Scientist: The target is human Protein C10: ASASTQPAALSAEQAKVVLAEVIQAFSAPENAVRMDEARDNACNDMGKMLQFVLPVATQIQQEVIKAYGFSCDGEGVLKFARLVKSYEAQDPEIASLSGKLKALFLPPMTLPPHGPAAGGSVAAS

The starting nanobody, numbered sequentially like the target, is: EVQLVESGGGLVQAGGSLRLFCAASGFPFRLYGMAWLRQAPGKRREWVAYIDFDGDPSYADSVRDRFTISRDNAKNTVSLQMNSLKPEDTAIYFCAALYYLFYDEPRNEGLYAHWGQGTQVTVSS

Co-folded model of the target and the binder:
Amino acid sequence: ASASTQPAALSAEQAKVVLAEVIQAFSAPENAVRMDEARDNACNDMGKMLQFVLPVATQIQQEVIKAYGFSCDGEGVLKFARLVKSYEAQDPEIASLSGKLKALFLPPMTLPPHGPAAGGSVAAS
Amino acid sequence: EVQLVESGGGLVQAGGSLRLFCAASGFPFRLYGMAWLRQAPGKRREWVAYIDFDGDPSYADSVRDRFTISRDNAKNTVSLQMNSLKPEDTAIYFCAALYYLFYDEPRNEGLYAHWGQGTQVTVSS
Repeated sequence: ASASTQPAALSAEQAKVVLAEVIQAFSAPENAVRMDEARDNACNDMGKMLQFVLPVATQIQQEVIKAYGFSCDGEGVLKFARLVKSYEAQDPEIASLSGKLKALFLPPMTLPPHGPAAGGSVAAS
Repeated sequence: EVQLVESGGGLVQAGGSLRLFCAASGFPFRLYGMAWLRQAPGKRREWVAYIDFDGDPSYADSVRDRFTISRDNAKNTVSLQMNSLKPEDTAIYFCAALYYLFYDEPRNEGLYAHWGQGTQVTVSS
């Protein structure tokens, strides 16, 4: 009880609604243009991709979540992130929505091999 | 201009201690988790420690219980207390920043948006 922070008292179901609306906002034409411009400025350099895309993506998130009582600043997105984090381990739908949101920040990936994440390949030790 | 500047490296005897610092500027520090990675000569860079936007730390098995990561959001710094140092800890140590959304993927160095230039730690036997 007193150990949790005081975010807005959004339930897991309300968090899913907000996540879905954030995801949908990236499909709106004006926001798709904003994201495409950020990606174009990065010239397919993954390091620059994150540097140019993250501020724009954060802005889009801020614009959506303010309707649900989160301040339109860094503190607002962090409060929302803590809320999502608090549900993510125990709610597969929130985990799925969180994964979809993450994917919007990254270009489509070819299937690279990963060390610890690759199924059945060498344990990293 | 984004900068991550590491300091505190040097030569230390085995069993000794060092404290590394990383000063961040030019980006909204609170929105990022912070990590230390290291690279020994001729080896791949490896993840060492991570502290997320919410202050939750995690560590590679090889340094667990010897290293402690901490952050100070008021000063925009992250530090790594390294105790019981071993010659195999010899490496260049890099500070890096991971956008809050990716807090559950600290081992994927391709997701880190900002990198420092590194500080040398040398542990003599």

Colleague: All structures and outcomes here come from computation, not from laboratory measurement.

Scientist: With the starting nanobody as the reference, what does R30→V/Y112→M do?

Colleague: Predicted binding is about the same. In CDR1, R30 only grazes target E75 and L78, whereas valine rests against G74 and L78. Position 112, in CDR3, brushes target L50 either way. The added packing brings no net benefit, so the reference stays.

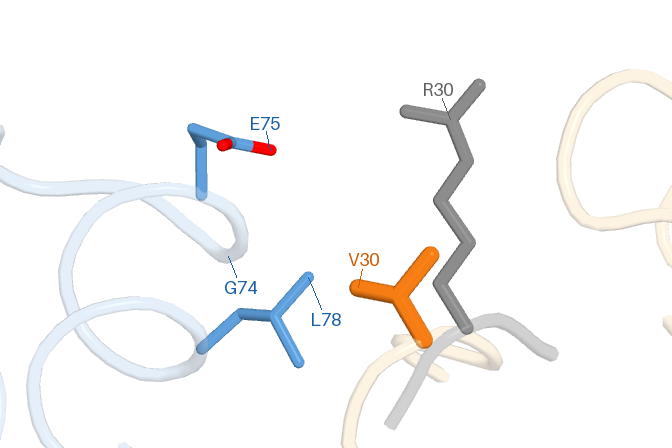
R30→V beside target G74, E75 and L78, with the old side chain gray, the new one orange and target residues blue. These views use one predicted model apiece and draw its polar contacts as dashes; the discussion ignores those that don't recur across predictions.

Scientist: How does L31→K/D52→Y/L111→W fare?

Colleague: It underperforms badly in silico. Binder position 31 loses target G74 and L78, and position 52 trades its salt bridge with target K85 for contact with L78. The tryptophan keeps target L106 and adds P107, but the pose shifts. The lost packing and charge pairing are likely causes, though neither is isolated.

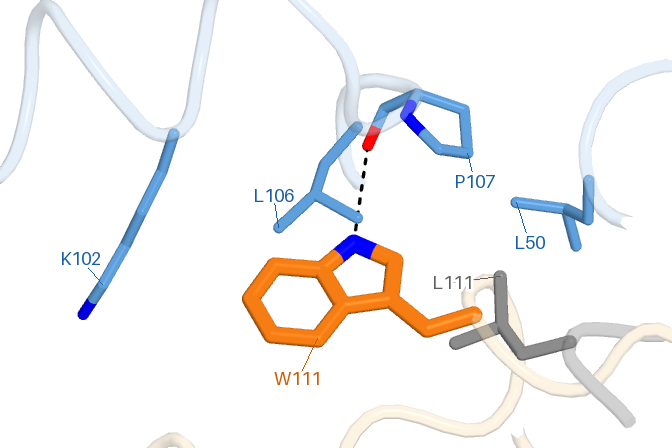
L111→W with target L50, K102, L106 and P107.

Scientist: And Y99→M/Y112→V, both in CDR3?

Colleague: That pair is expected to reduce affinity sharply. Binder Y99 lies against target L54 and F105 and hydrogen-bonds to T58. Methionine keeps the packing and adds target L106, but lacks the hydroxyl for that bond. Position 112 remains marginal, while the nanobody shifts and its Y100 loses target L78 and A81.

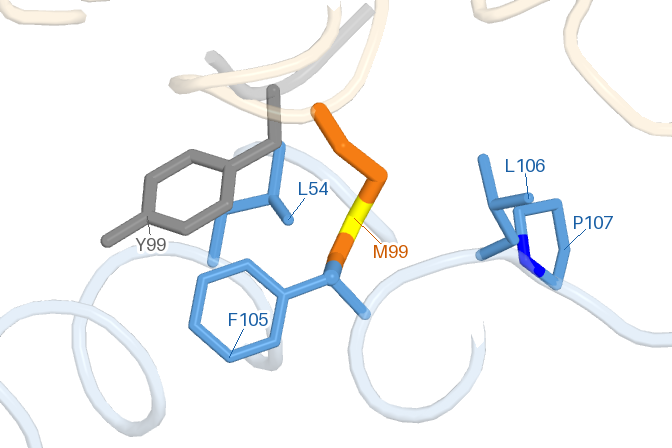
Y99→M with target L54, F105, L106 and P107, the old binder overlaid on the new pose.

Scientist: What about E105→D?

Colleague: It is roughly neutral in silico. This CDR3 glutamate hardly reaches target K102, and the shorter aspartate has no stable contact, so there is probably little to lose.

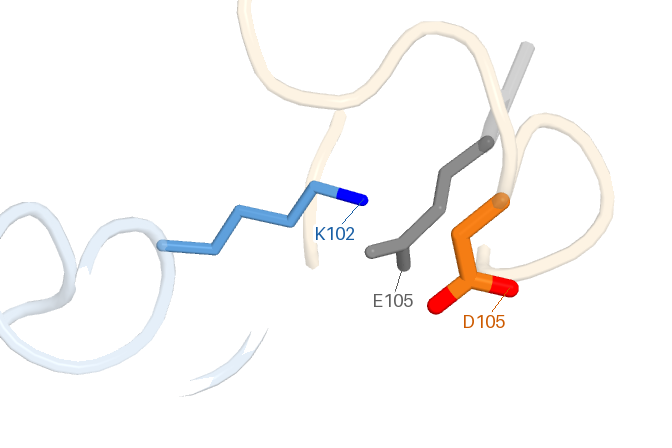
E105→D near target K102.

Scientist: What happens with F53→Y/D54→E/F102→M?

Colleague: Expected affinity hardly moves. In CDR2, F53 contacts target L78, A81, R82 and K85, while tyrosine keeps only L78. Glutamate at 54 preserves the salt bridges to target R82 and K85, which may cushion the change. In CDR3, methionine retains target L106 but gives up K102.

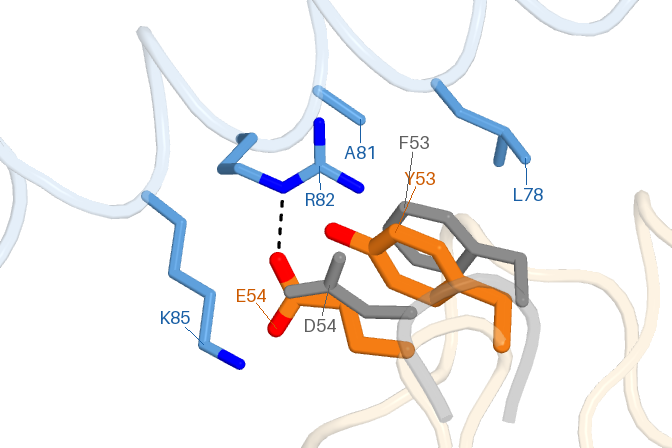
F53→Y/D54→E with target L78, A81, R82 and K85.

Scientist: And F102→S by itself?

Colleague: It performs on a par with the reference in silico. The binder's ring sits against target K102 and L106, whereas serine only skims K102. That packing appears dispensable here.

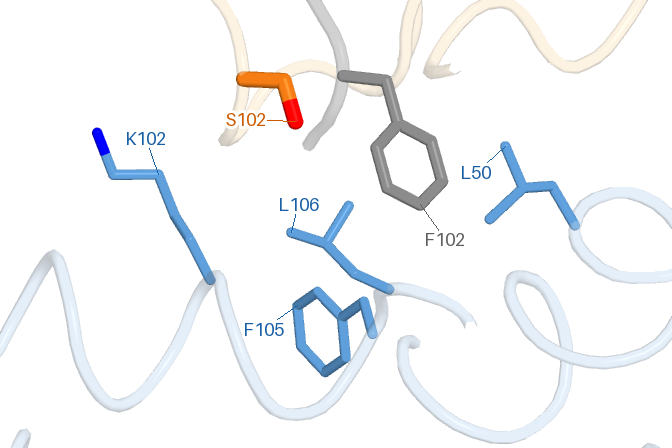
F102→S with target L50, K102, F105 and L106.

Scientist: How about G110→W/H114→E?

Colleague: These CDR3 mutations are predicted to weaken binding greatly. Beforehand, G110 lightly touches target L50, and H114 leans on target Q51. Afterwards the nanobody cannot be placed reliably, so its contacts are unknown. Tryptophan might be too bulky for the glycine's space, but the new charge could also matter.

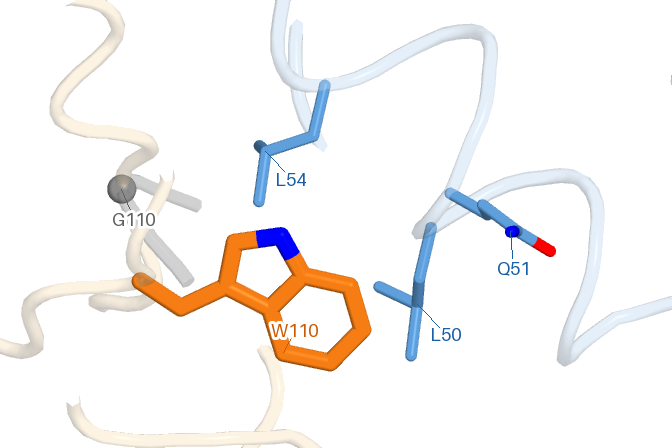
G110→W with target L50, Q51 and L54, the old binder overlaid on the new pose.

Scientist: What does P57→T/R107→G change?

Colleague: Very little in predicted binding. Neither position, in CDR2 and CDR3 respectively, has a lasting contact with the target before or after.

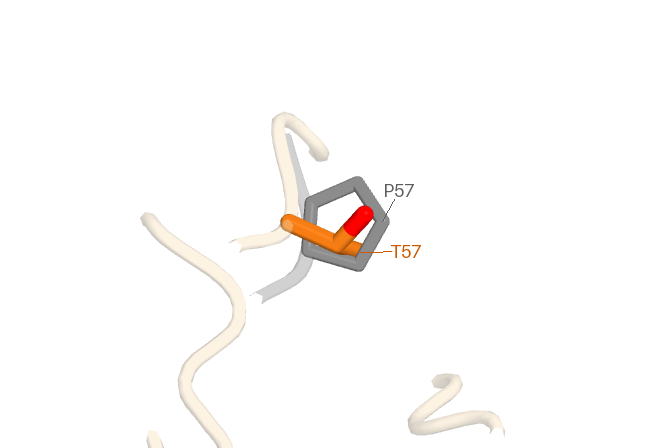
P57→T, with no target residue close enough to draw.

Scientist: And F102→D/G110→E/Y112→F?

Colleague: A large reduction in affinity is expected. Aspartate only grazes target K102, L106 and M109, the other two positions still offer little or no contact, and the pose moves, separating binder A113 and H114 from target Q51. Since serine is tolerated at 102, losing the ring seems an insufficient explanation. The added negative charges may suit this largely nonpolar patch poorly.

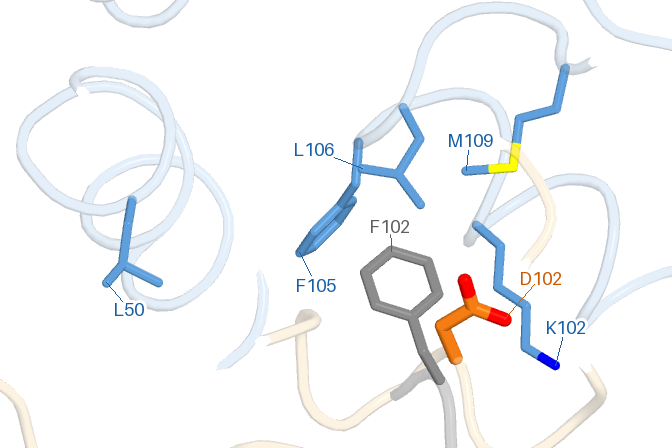
F102→D with target L50, K102, F105, L106 and M109.

Scientist: What is the effect of D54→A?

Colleague: It is predicted to weaken binding, so the starting design remains the reference. Aspartate forms salt bridges with target R82 and K85, which alanine scarcely reaches. Together with the tolerated glutamate, this suggests that negative charge matters more here than exact length.

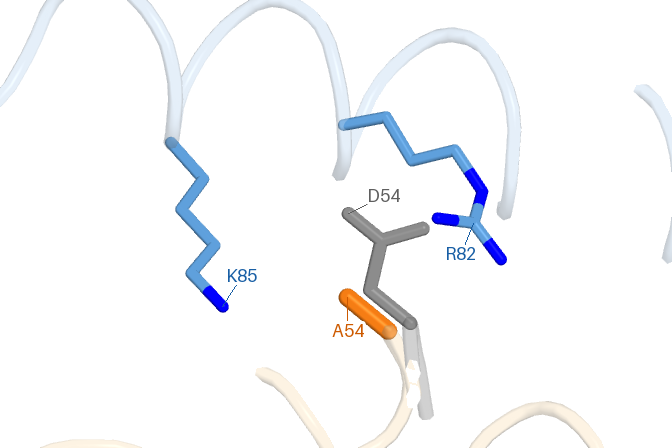
D54→A with target R82 and K85.

Scientist: What about L111→W alone?

Colleague: It outperforms the start in silico and becomes the reference. Leucine contacts target L106, while the larger tryptophan spans L106 and M109, plausibly burying more nonpolar surface. This also points toward the accompanying mutations at 31 and 52 as the trouble in the earlier trial.

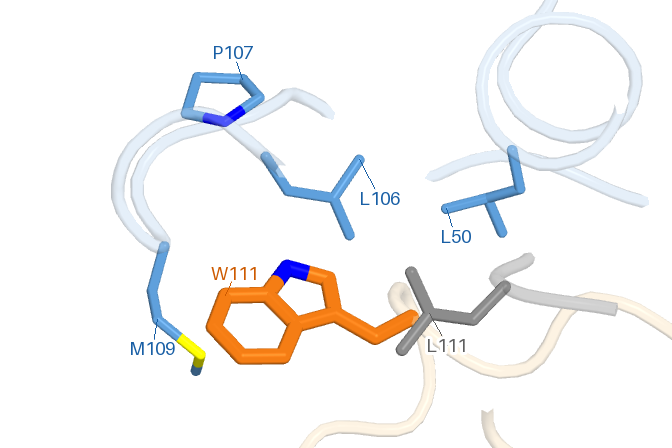
L111→W with target L50, L106, P107 and M109.

Scientist: On that background, how does A113→P do?

Colleague: Predicted affinity is essentially unchanged, and the mutation is not kept. Alanine and proline both sit against target L50.

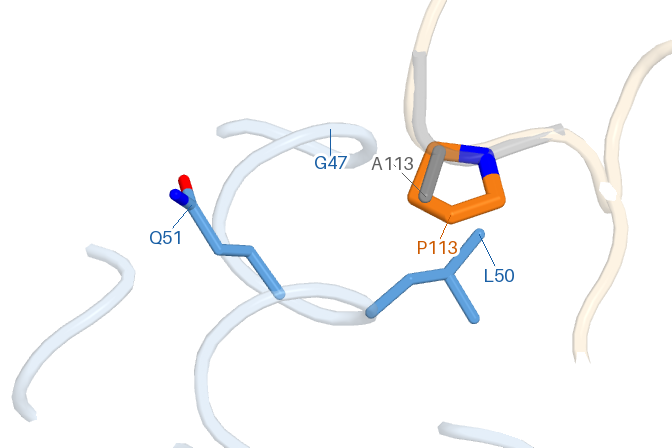
A113→P with target G47, L50 and Q51.

Scientist: And R30→I/G110→A?

Colleague: This pair is expected to enhance affinity and is carried forward. Where arginine brushes target L78, isoleucine settles against E75 and L78. Position 110 still just touches target L50. The pose shifts, bringing binder L31 onto target V77, binder Y32 onto target L54, and binder Y99 into a hydrogen bond with target Q61. Valine at 30 also adds packing, yet its trial is neutral, so isoleucine cannot simply take the credit.

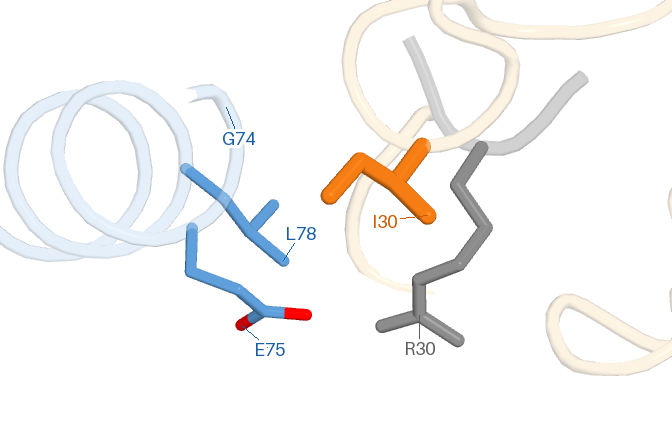
R30→I with target G74, E75 and L78.

Scientist: What comes of Y103→R/W111→L/A113→P?

Colleague: The combination is predicted to strengthen binding, making it the new reference. Binder Y103 contacts target K85 and hydrogen-bonds to E88, whereas arginine forms a salt bridge with that glutamate. Proline turns alanine's glancing contacts into packing against target L50 and Q51, with a backbone hydrogen bond to Q51. The restored leucine loosens contact with target L106. Charge pairing is a plausible source of the gain, but arginine is never tested alone.

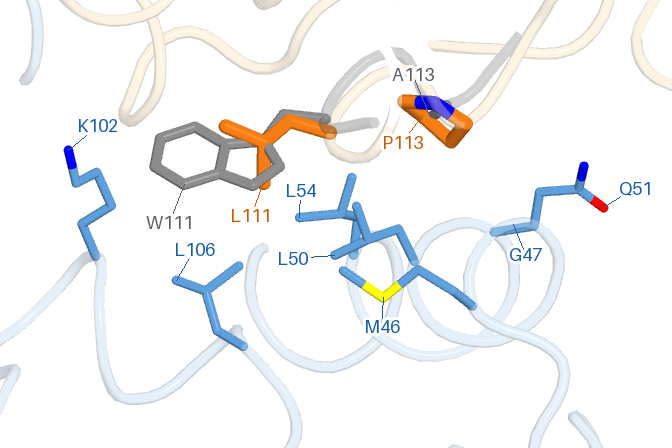
A113→P/W111→L with target M46, G47, L50, Q51, L54, K102 and L106.

Scientist: How does G55→D/P113→A compare?

Colleague: The two designs are about level in silico, so the reference keeps glycine and proline. Position 55 in CDR2 makes no consistent contact either way. Alanine retains target L50 and the backbone bond to Q51, again suggesting that proline is optional.

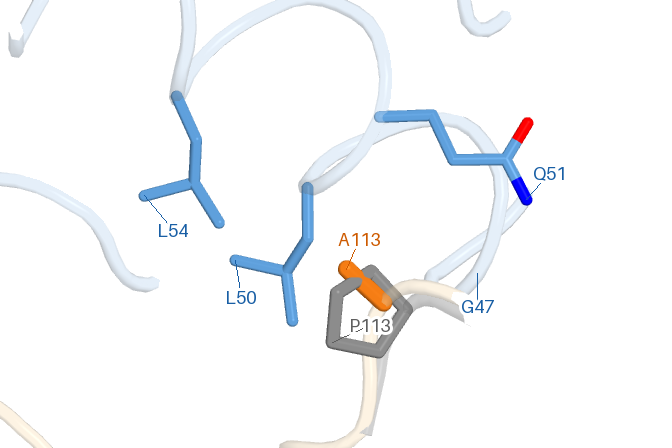
P113→A with target G47, L50, Q51 and L54.

Scientist: And Y99→F/R107→G/A110→G?

Colleague: It underperforms the reference in silico. Phenylalanine still lies against target L54 and F105 but loses tyrosine's hydrogen bonds to T58 and Q61. Binder position 107 stays out of contact, and 110 remains peripheral. The missing hydroxyl would fit the methionine trial too, although reverting 110 may contribute.

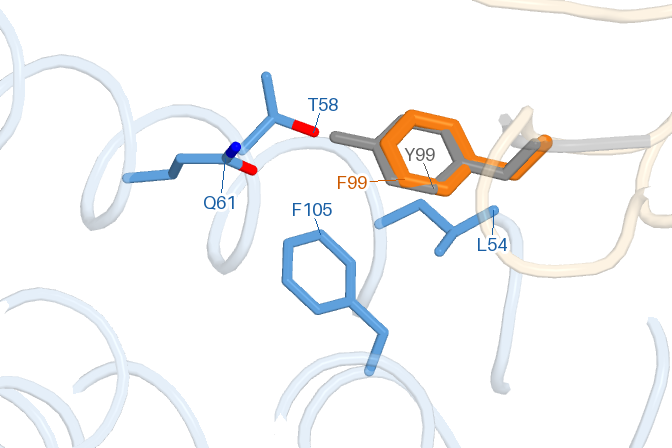
Y99→F with target L54, T58, Q61 and F105.

Scientist: Which design is best overall?

Colleague: The one carrying R30→I/Y103→R/G110→A/A113→P, with position 111 back to leucine. It far outperforms the start in silico, and its interface is modelled with confidence.

Its sequence is: EVQLVESGGGLVQAGGSLRLFCAASGFPFILYGMAWLRQAPGKRREWVAYIDFDGDPSYADSVRDRFTISRDNAKNTVSLQMNSLKPEDTAIYFCAALYYLFRDEPRNEALYPHWGQGTQVTVSS

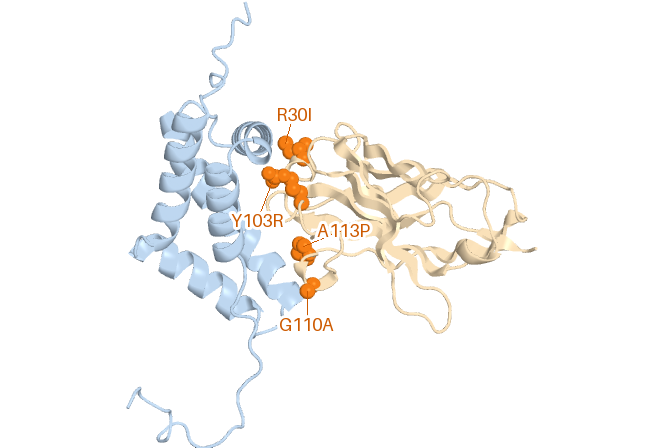
The final complex, with the target pale blue, the binder pale orange and side chains that differ from the start as orange spheres.

Scientist: So what does this target want from a binder?

Colleague: The predictions favor complementary charges around nonpolar packing. Binder D52, D54 and D56 pair with target K85, and D54 also with target R82, with the clearest evidence for an acid at 54. In CDR3, R103 meets target E88, while binder D104 and E105 meet target K102.

They also favor tyrosine at 99, its ring against target L54 and F105 and its hydroxyl toward T58 and Q61, alongside binder Y100 and L101. Hydrophobic residues at binder positions 30, 31 and 53 cover the target helix around L78, and either alanine or proline at 113 suits target L50 and Q51.

The clearest change to avoid is removing the charge at binder position 54. Trials with several mutations also caution, less directly, against losing the hydroxyl at 99, combining lysine at 31 with tyrosine at 52, and placing bulky or acidic side chains at 110, near target L50.